The target was a DUF4315 family protein from Christensenella: MKEKEDNKKSEMLRELDDKMREFAKEREKLNQMSSERIALGRPLTDGELLKQNETCGEIGITITRLQALLDEYEGD

The starting design was a minibinder of 73 residues: SISEEEIERVIREFFEIILPRMLKILKKEIENAPNPEEREKILDKYIQLSIIQQNLKAGDMEKAFKYLKAFFQ

A model of the two together, with the target as the first chain:
């Protein structure tokens, strides 16, 4: 049972790492889109930016869920 | 007279308590906006705070501070 739980924890750590990298990539894109609009004095309300912000938000929620599950496996 | 630890605590409390509450209020105001022009103004503020929150969550303080500065202009 301990070996099975260690493997499950390892899979979740790998998934978390993948999601953290994905979060960084999508946030960089959002930050650039935002910076471009701010430099032109434009609002952050167009559909492309709203969709990118939603993508980042969804990844952030997944990271929070994975972190909470990992905390149950010995306070990581 | 204010220590670095106190400054960090204030910043953490802003990020963990105040910012989520502001986002919740703005989201509700978007739903109740009386016209498209007011809705767009509120949505713009909501997205600015959302970007600040996401950069703070990732630990990117430089980017978070940049957008925070723009938000209060």
């Amino acid at each position: 049972m301990k070996e099975k739980e260690d493997n499950k924890k390892s899979e979740m750590l790998r998934e978390l790492d993948d999601k953290m990298r994905e979060f960084a990539k999508e946030r960089e894109k959002l930050n650039q889109m935002s910076s471009e609009r701010i430099a032109l004095g434009r609002p952050l309300t167009d559909g492309e930016l709203l969709k990118q912000n939603e993508t980042c938000g969804e990844i952030g929620i997944t990271i929070t869920r994975l972190q909470a599950l990992l905390d149950e496996y010995e306070g990581d | 007279s204010i220590s670095e630890e106190e400054i960090e605590r204030v910043i953490r409390e802003f990020f963990e308590i105040i910012l989520p509450r502001m986002l919740k209020i703005l989201k509700k105001e978007i739903e109740n906006a009386p016209n498209p022009e007011e809705r767009e103004k509120i949505l713009d503020k909501y997205i600015q705070l959302s970007i600040i929150q996401q950069n703070l969550k990732a630990g990117d303080m430089e980017k978070a501070f940049k957008y925070l500065k723009a938000f209060f202009q």

The site ran along the target's helices, from Phe23 to Ile38 and from Leu50 to Thr64, and took in a loop at Pro43, Leu44 and Thr45. The binder faced it with its second and third helices. Every structure and binding effect here is a computational prediction, with nothing measured. All swaps were in the binder, and each mutant was compared with the working design, the best so far.

The first mutant changed aspartate 44 to alanine, isoleucine 47 to proline, asparagine 55 to serine and lysine 57 to leucine. The old residues had reached the target's loop, Leu50, Arg27, Asn31, Gly60 and Thr64. Relative to the starting design, the swaps seemed to strongly disfavor complex formation in the model. No reliable pose emerged. Proline probably disrupted the helix, though any swap could have contributed.

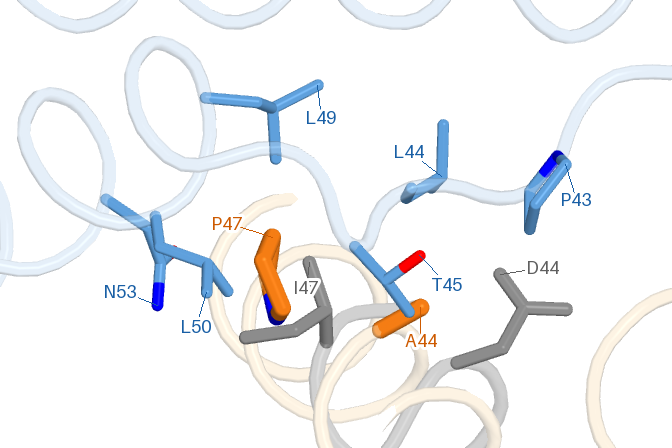
Isoleucine 47 to proline and aspartate 44 to alanine, overlaid on the earlier pose near the target's Leu44 and Leu50, with old side chains gray, new ones orange and target residues blue. Throughout, dashed lines are the polar contacts of just the one model drawn; the text counts only contacts that most of the models share.

Next came leucine 43 to phenylalanine, glutamine 48 to histidine, serine 50 to aspartate and alanine 58 to serine. The leucine had rested on the target's Thr45 and Leu50, the glutamine grazed Leu44, the serine hydrogen-bonded to Asn53, and the alanine met Phe23 and Arg27. For this mutant, predicted affinity declined sharply. The binder could not be placed with confidence, so contacts offered no explanation.

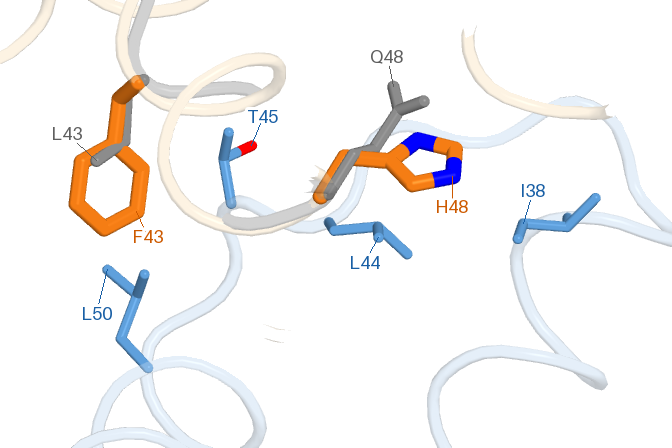
Leucine 43 to phenylalanine and glutamine 48 to histidine, overlaid on the earlier pose by the target's Leu44 and Thr45.

Another mutant combined aspartate 44 to serine, glutamine 54 to asparagine, alanine 58 to glycine and tyrosine 67 to phenylalanine. The aspartate had bonded to the target's Leu44 backbone and the glutamine to Asn53; the alanine touched Phe23 and Arg27, and the tyrosine Asn31, Ser34, Ser35 and Ile38. There was reason to expect weaker binding. The new asparagine and glycine both reached Arg27, but the serine only brushed the loop and the phenylalanine gave up the tyrosine's hydrogen bonds, losses that may have outweighed the gains.

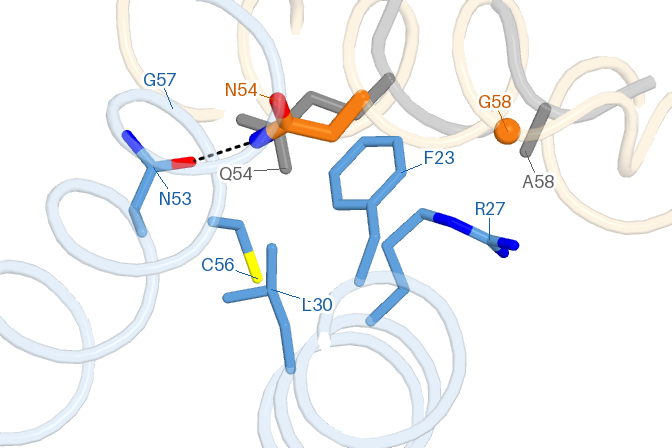
Glutamine 54 to asparagine and alanine 58 to glycine, with the target's Phe23, Arg27 and Asn53.

Then came lysine 57 to isoleucine and alanine 70 to glutamine. The lysine had lain over the target's Gly60 and bonded to Thr64, while the alanine had no lasting partner. With these swaps, recognition of the target was predicted to improve, and this became the working design. The isoleucine settled against Phe23, Gly60 and Ile63, and the glutamine against Ile38. Covering nonpolar surface plausibly made up for hydrogen bonds lost to Thr64 and Asn31, though neither swap was tested alone.

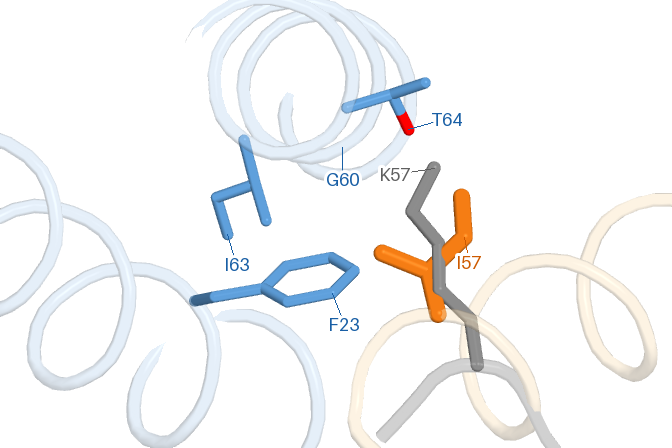
Lysine 57 to isoleucine, with the target's Phe23, Gly60, Ile63 and Thr64.

Aspartate 44 to isoleucine replaced the residue that lay against the target's Pro43 and bonded to the Leu44 backbone. Relative to the working design, the swap seemed to heavily disfavor the modelled complex. No dependable pose was found. An exposed loop backbone needs polar partners, and a hydrocarbon side chain presumably left it unsatisfied.

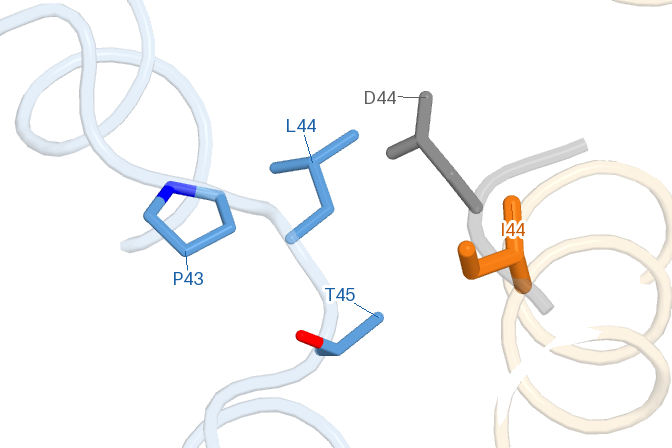
Aspartate 44 to isoleucine, beside the target's Pro43, Leu44 and Thr45.

Glutamine 54 to tyrosine was paired with lysine 66 to arginine. The glutamine had touched the target's Phe23 and Cys56 and bonded to Asn53; the lysine skimmed Ser35. For this pair, computed affinity fell steeply. The tyrosine added contacts with Arg27, Leu30 and Gly57, and the arginine found no stable partner. Meanwhile the binder's Asp44 left Pro43 and its Ser50 lost the bond to Asn53, so the bulky ring may have levered the helix out of position.

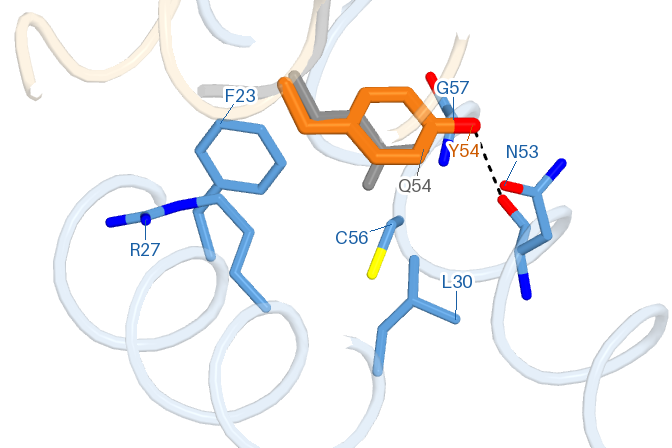
Glutamine 54 to tyrosine, among the target's Phe23, Leu30, Asn53 and Gly57.

The next mutant carried glutamate 40 to glutamine, isoleucine 47 to leucine, isoleucine 51 to threonine and alanine 58 to isoleucine. In that order, the old residues had met the target's Thr45; Leu44, Leu50 and Asn53; Leu30; and Phe23 and Arg27. There was reason to expect much weaker binding. The model gave no trustworthy pose. Crowding at position 58 or polarity beside Leu30 might have been responsible.

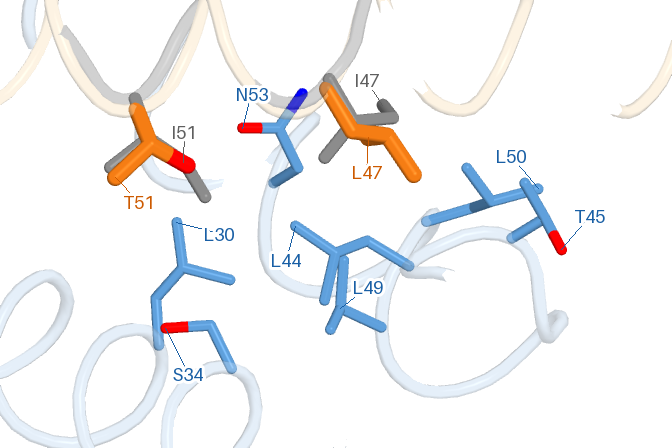
Isoleucine 47 to leucine and isoleucine 51 to threonine, overlaid on the earlier pose near the target's Leu30, Leu44 and Leu50.

Serine 50 to glutamine lengthened a side chain that hydrogen-bonded to the target's Asn53. With this swap, recognition was predicted to improve, and it joined the working design. The glutamine bonded to the same partner, so the contacts alone did not explain the gain. Its longer reach may have eased the geometry, and glutamine also suits a helix better than serine does.

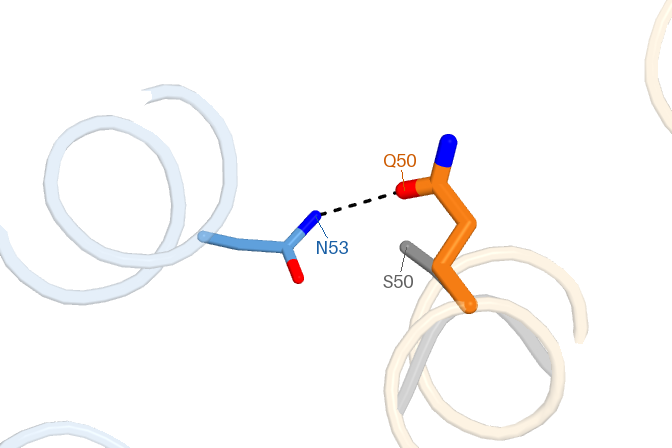
Serine 50 to glutamine, facing the target's Asn53.

Tyrosine 67 to phenylalanine, now alone, removed the hydroxyl from a residue that bonded to the target's Asn31 and Ser34 and leaned on Ile38. The swap seemed to leave predicted complex formation essentially unaffected, and was not kept. The ring lay against Asn31, Ser34 and Ile38 without hydrogen bonds, suggesting that the hydroxyl was dispensable.

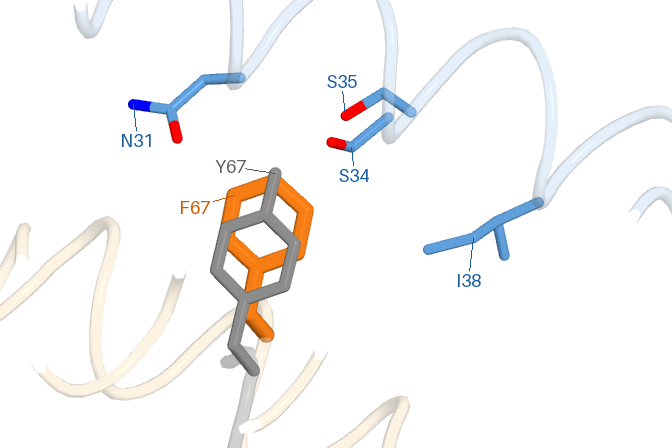
Tyrosine 67 to phenylalanine, with the target's Asn31, Ser34, Ser35 and Ile38.

That swap returned alongside isoleucine 51 to valine, glutamine 54 to histidine and alanine 58 to glycine. The tyrosine had sat as before, the isoleucine on the target's Leu30, the glutamine by Phe23, Asn53 and Cys56, and the alanine by Phe23 and Arg27. For this mutant, modelled affinity improved, and all four swaps entered the working design. The valine and phenylalanine kept their packing, the histidine added Arg27 while still bonding to Asn53, and the glycine made only glancing contact. The binder's Gln48 also gained Leu44, and its Asn55 bonded to Asn31 again. Smaller neighbors may have made room for the histidine, but no single swap could be credited.

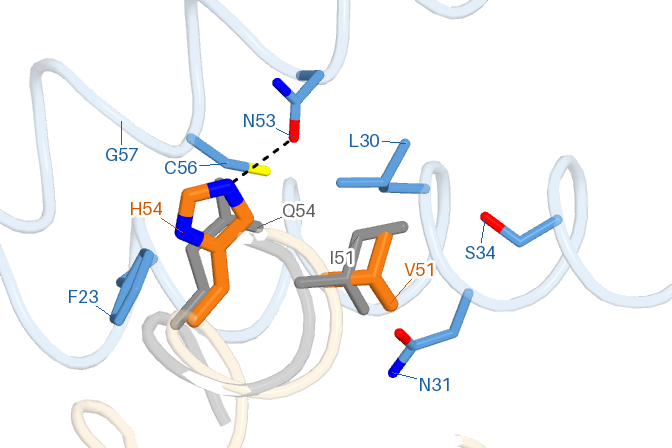
Glutamine 54 to histidine and isoleucine 51 to valine, near the target's Phe23, Leu30 and Asn53.

Glutamine 48 to histidine altered a residue now resting on the target's Leu44. Binding was expected to be neither stronger nor weaker, and the glutamine stayed. Histidine made the same contact, so either side chain apparently sufficed.

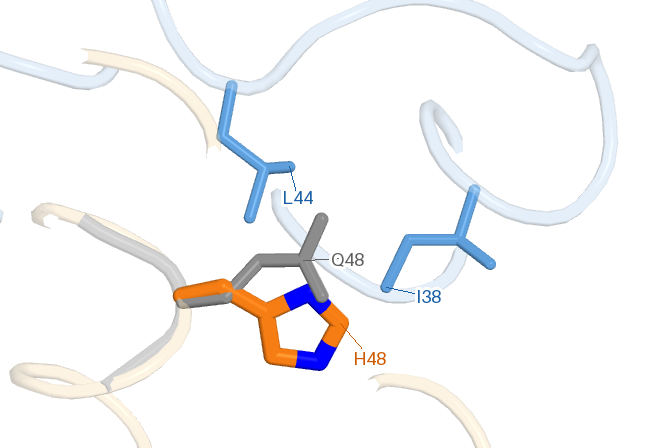
Glutamine 48 to histidine, with the target's Ile38 and Leu44.

Aspartate 44 to serine was then combined with isoleucine 47 to valine. The aspartate had held the target's Pro43 and Leu44, and the isoleucine spanned Leu44, Leu50 and Asn53. With both swaps, recognition was predicted to deteriorate badly. The serine kept the backbone bond but lost Pro43, the valine reached only Leu44, and the binder's third helix lost contacts with Ser35 and Ile38. Shorter side chains probably seated the binder less securely.

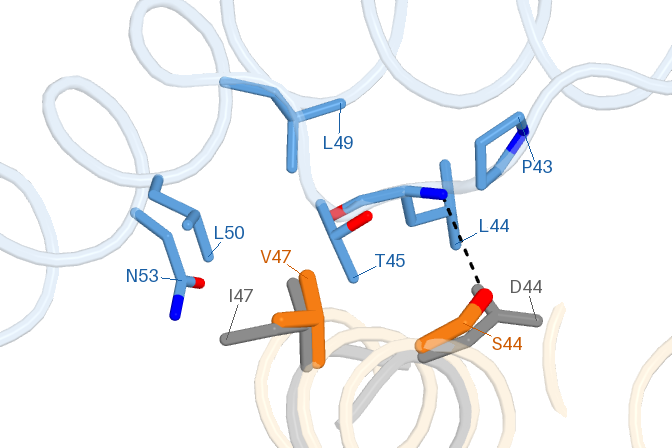
Isoleucine 47 to valine and aspartate 44 to serine, by the target's Pro43, Leu44 and Leu50.

Another mutant joined glutamate 40 to glutamine, isoleucine 47 to valine, asparagine 55 to alanine and phenylalanine 67 to leucine. The originals had engaged the target's Thr45; Leu44, Leu50 and Asn53; Arg27 and Asn31; and Asn31, Ser34 and Ile38. Together the swaps seemed to strongly disfavor the computed complex. Its arrangement was uncertain, perhaps because packing and hydrogen bonding were trimmed at once.

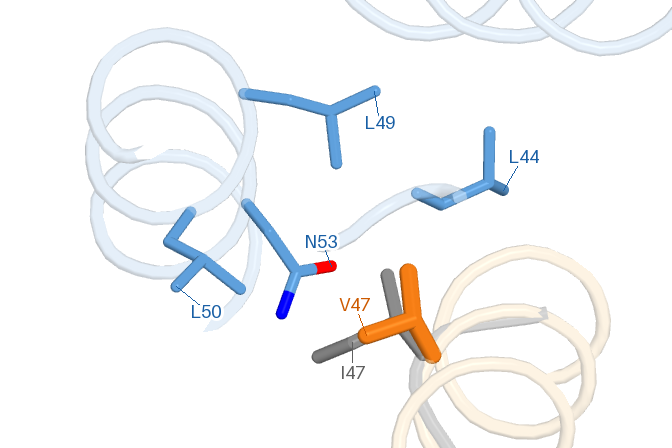
Isoleucine 47 to valine, overlaid on the earlier pose near the target's Leu44, Leu50 and Asn53.

Leucine 43 to lysine came with lysine 63 to serine. The leucine had touched the target's Thr45, and the old lysine grazed Asn31. Predicted affinity held steady, and neither swap was adopted. The new lysine lay along Thr45 and Leu50, its hydrocarbon stem probably standing in for leucine, while the serine remained peripheral.

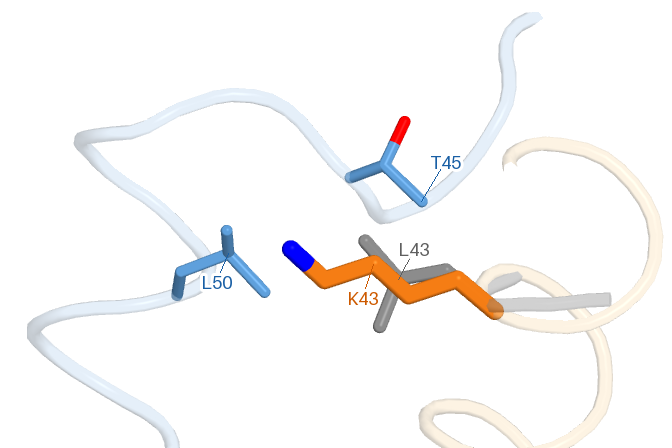
Leucine 43 to lysine, with the target's Thr45 and Leu50.

Isoleucine 17 to lysine changed a residue in the binder's first helix with no regular target contact. There was reason to expect much the same binding, and the working design stood. The lysine found no partner either, which likely explained the indifference.

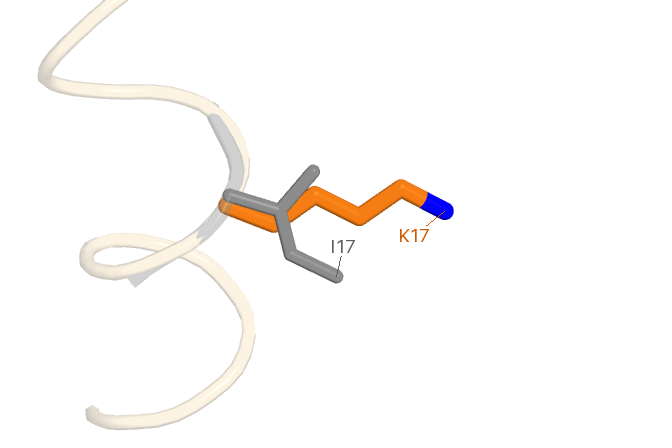
Isoleucine 17 to lysine, with no target residue near enough to draw.

Next were leucine 43 to glutamate, isoleucine 57 to threonine, lysine 66 to glutamate and phenylalanine 67 to arginine. These positions had met the target's Thr45; Phe23; Ser35; and Asn31, Ser34 and Ile38. With these swaps, recognition was predicted to deteriorate greatly. The threonine kept Phe23, but the glutamates made little or no contact. The arginine bonded to Asn31, Ser34 and Ser35, yet both it and the binder's Gln70 were off Ile38. New hydrogen bonds apparently could not offset the combined losses.

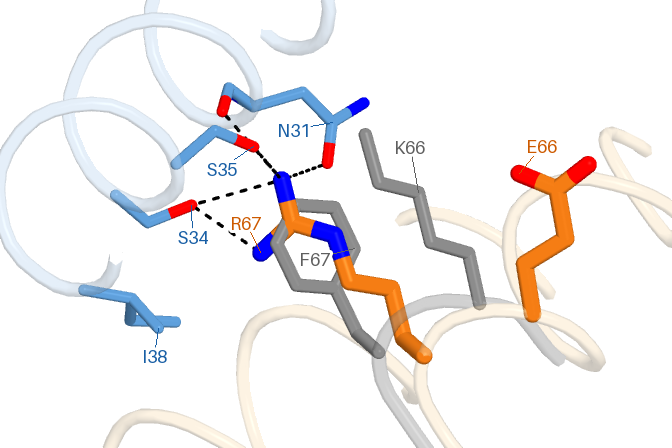
Phenylalanine 67 to arginine and lysine 66 to glutamate, by the target's Ser34, Ser35 and Ile38.

Leucine 43 to lysine was also tried alone, again replacing a contact with the target's Thr45. It seemed to leave modelled complex formation unaffected, and the leucine remained. Lysine once more reached Thr45 and Leu50, suggesting that a long side chain with a positive tip was tolerated here.

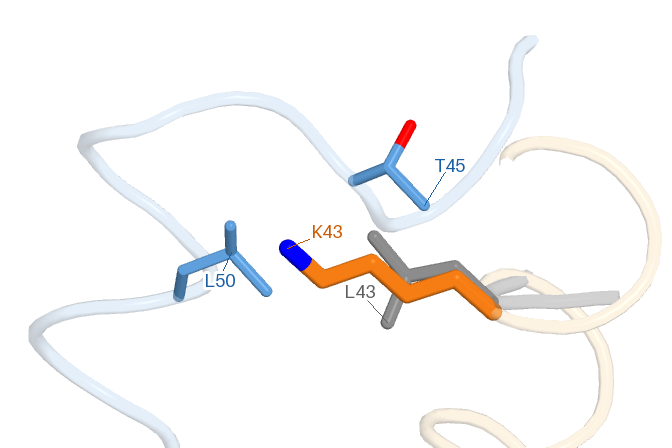
Leucine 43 to lysine alone, beside the target's Thr45 and Leu50.

Aspartate 44 to serine, by itself, shortened the partner of the target's Pro43 and Leu44 backbone. For this mutant, predicted affinity dropped sharply. The serine only skimmed Leu44 and Thr45, and the binder's Ile47 lost Asn53. Since serine had also fared poorly when it kept the backbone bond, aspartate's reach and charge probably mattered too.

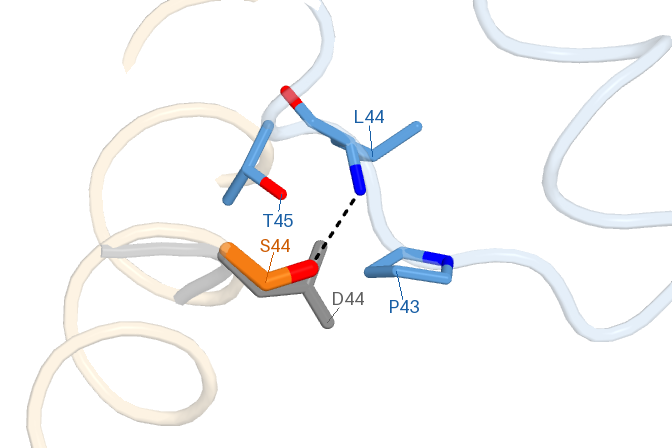
Aspartate 44 to serine, with the target's Pro43, Leu44 and Thr45.

Glutamate 13 to lysine reversed a charge in the binder's first helix, where the glutamate had no persistent target contact. Binding was expected to be about as strong as before, and the swap was left out. The lysine likewise stayed clear, presumably too distant to matter.

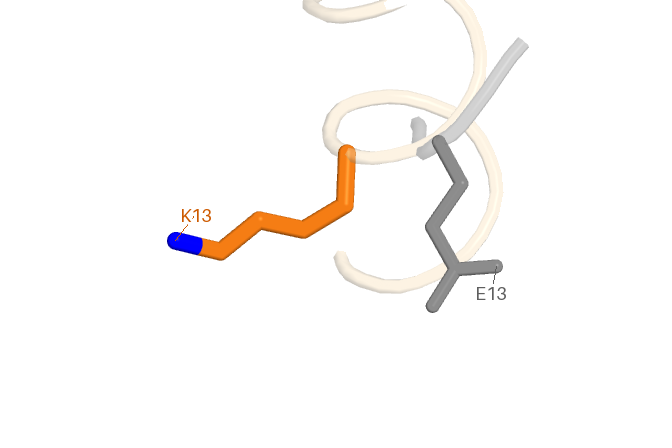
Glutamate 13 to lysine, with no target residue close enough to show.

The best design therefore carried Gln50, Val51, His54, Ile57, Gly58, Phe67 and Gln70. Its interface was modelled confidently, and it was predicted to bind far better than the start. Its sequence was: SISEEEIERVIREFFEIILPRMLKILKKEIENAPNPEEREKILDKYIQLQVIQHNLIGGDMEKAFKFLKQFFQ

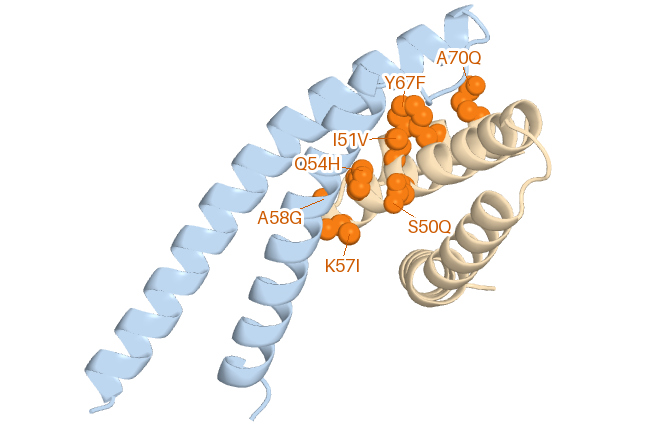
The final complex, with the target pale blue, the binder pale orange and the changed side chains as orange spheres.

What did this target want? At its loop, the predictions most clearly favored the binder's Asp44, holding Pro43 and the Leu44 backbone, with Glu40 bonding to Thr45 nearby. They favored Ile47 across the target's Leu44 and Leu50, though it was only ever changed in company. In the middle, they favored the binder's Gln50 and His54 as hydrogen-bonding partners for Asn53, and its Asn55 for Arg27 and Asn31. Nonpolar target surface was covered by the binder's Val51 on Leu30, Ile57 on Phe23, and an aromatic ring at 67, assisted by Gln70, on Ile38. Binder positions 13, 17, 43, 48 and 63 allowed some latitude.

The predictions argued against replacing Asp44 and, less conclusively, against shortening or reshaping Ile47, putting tyrosine at 54 or bulk at 58, and trading the ring at 67 for arginine or leucine.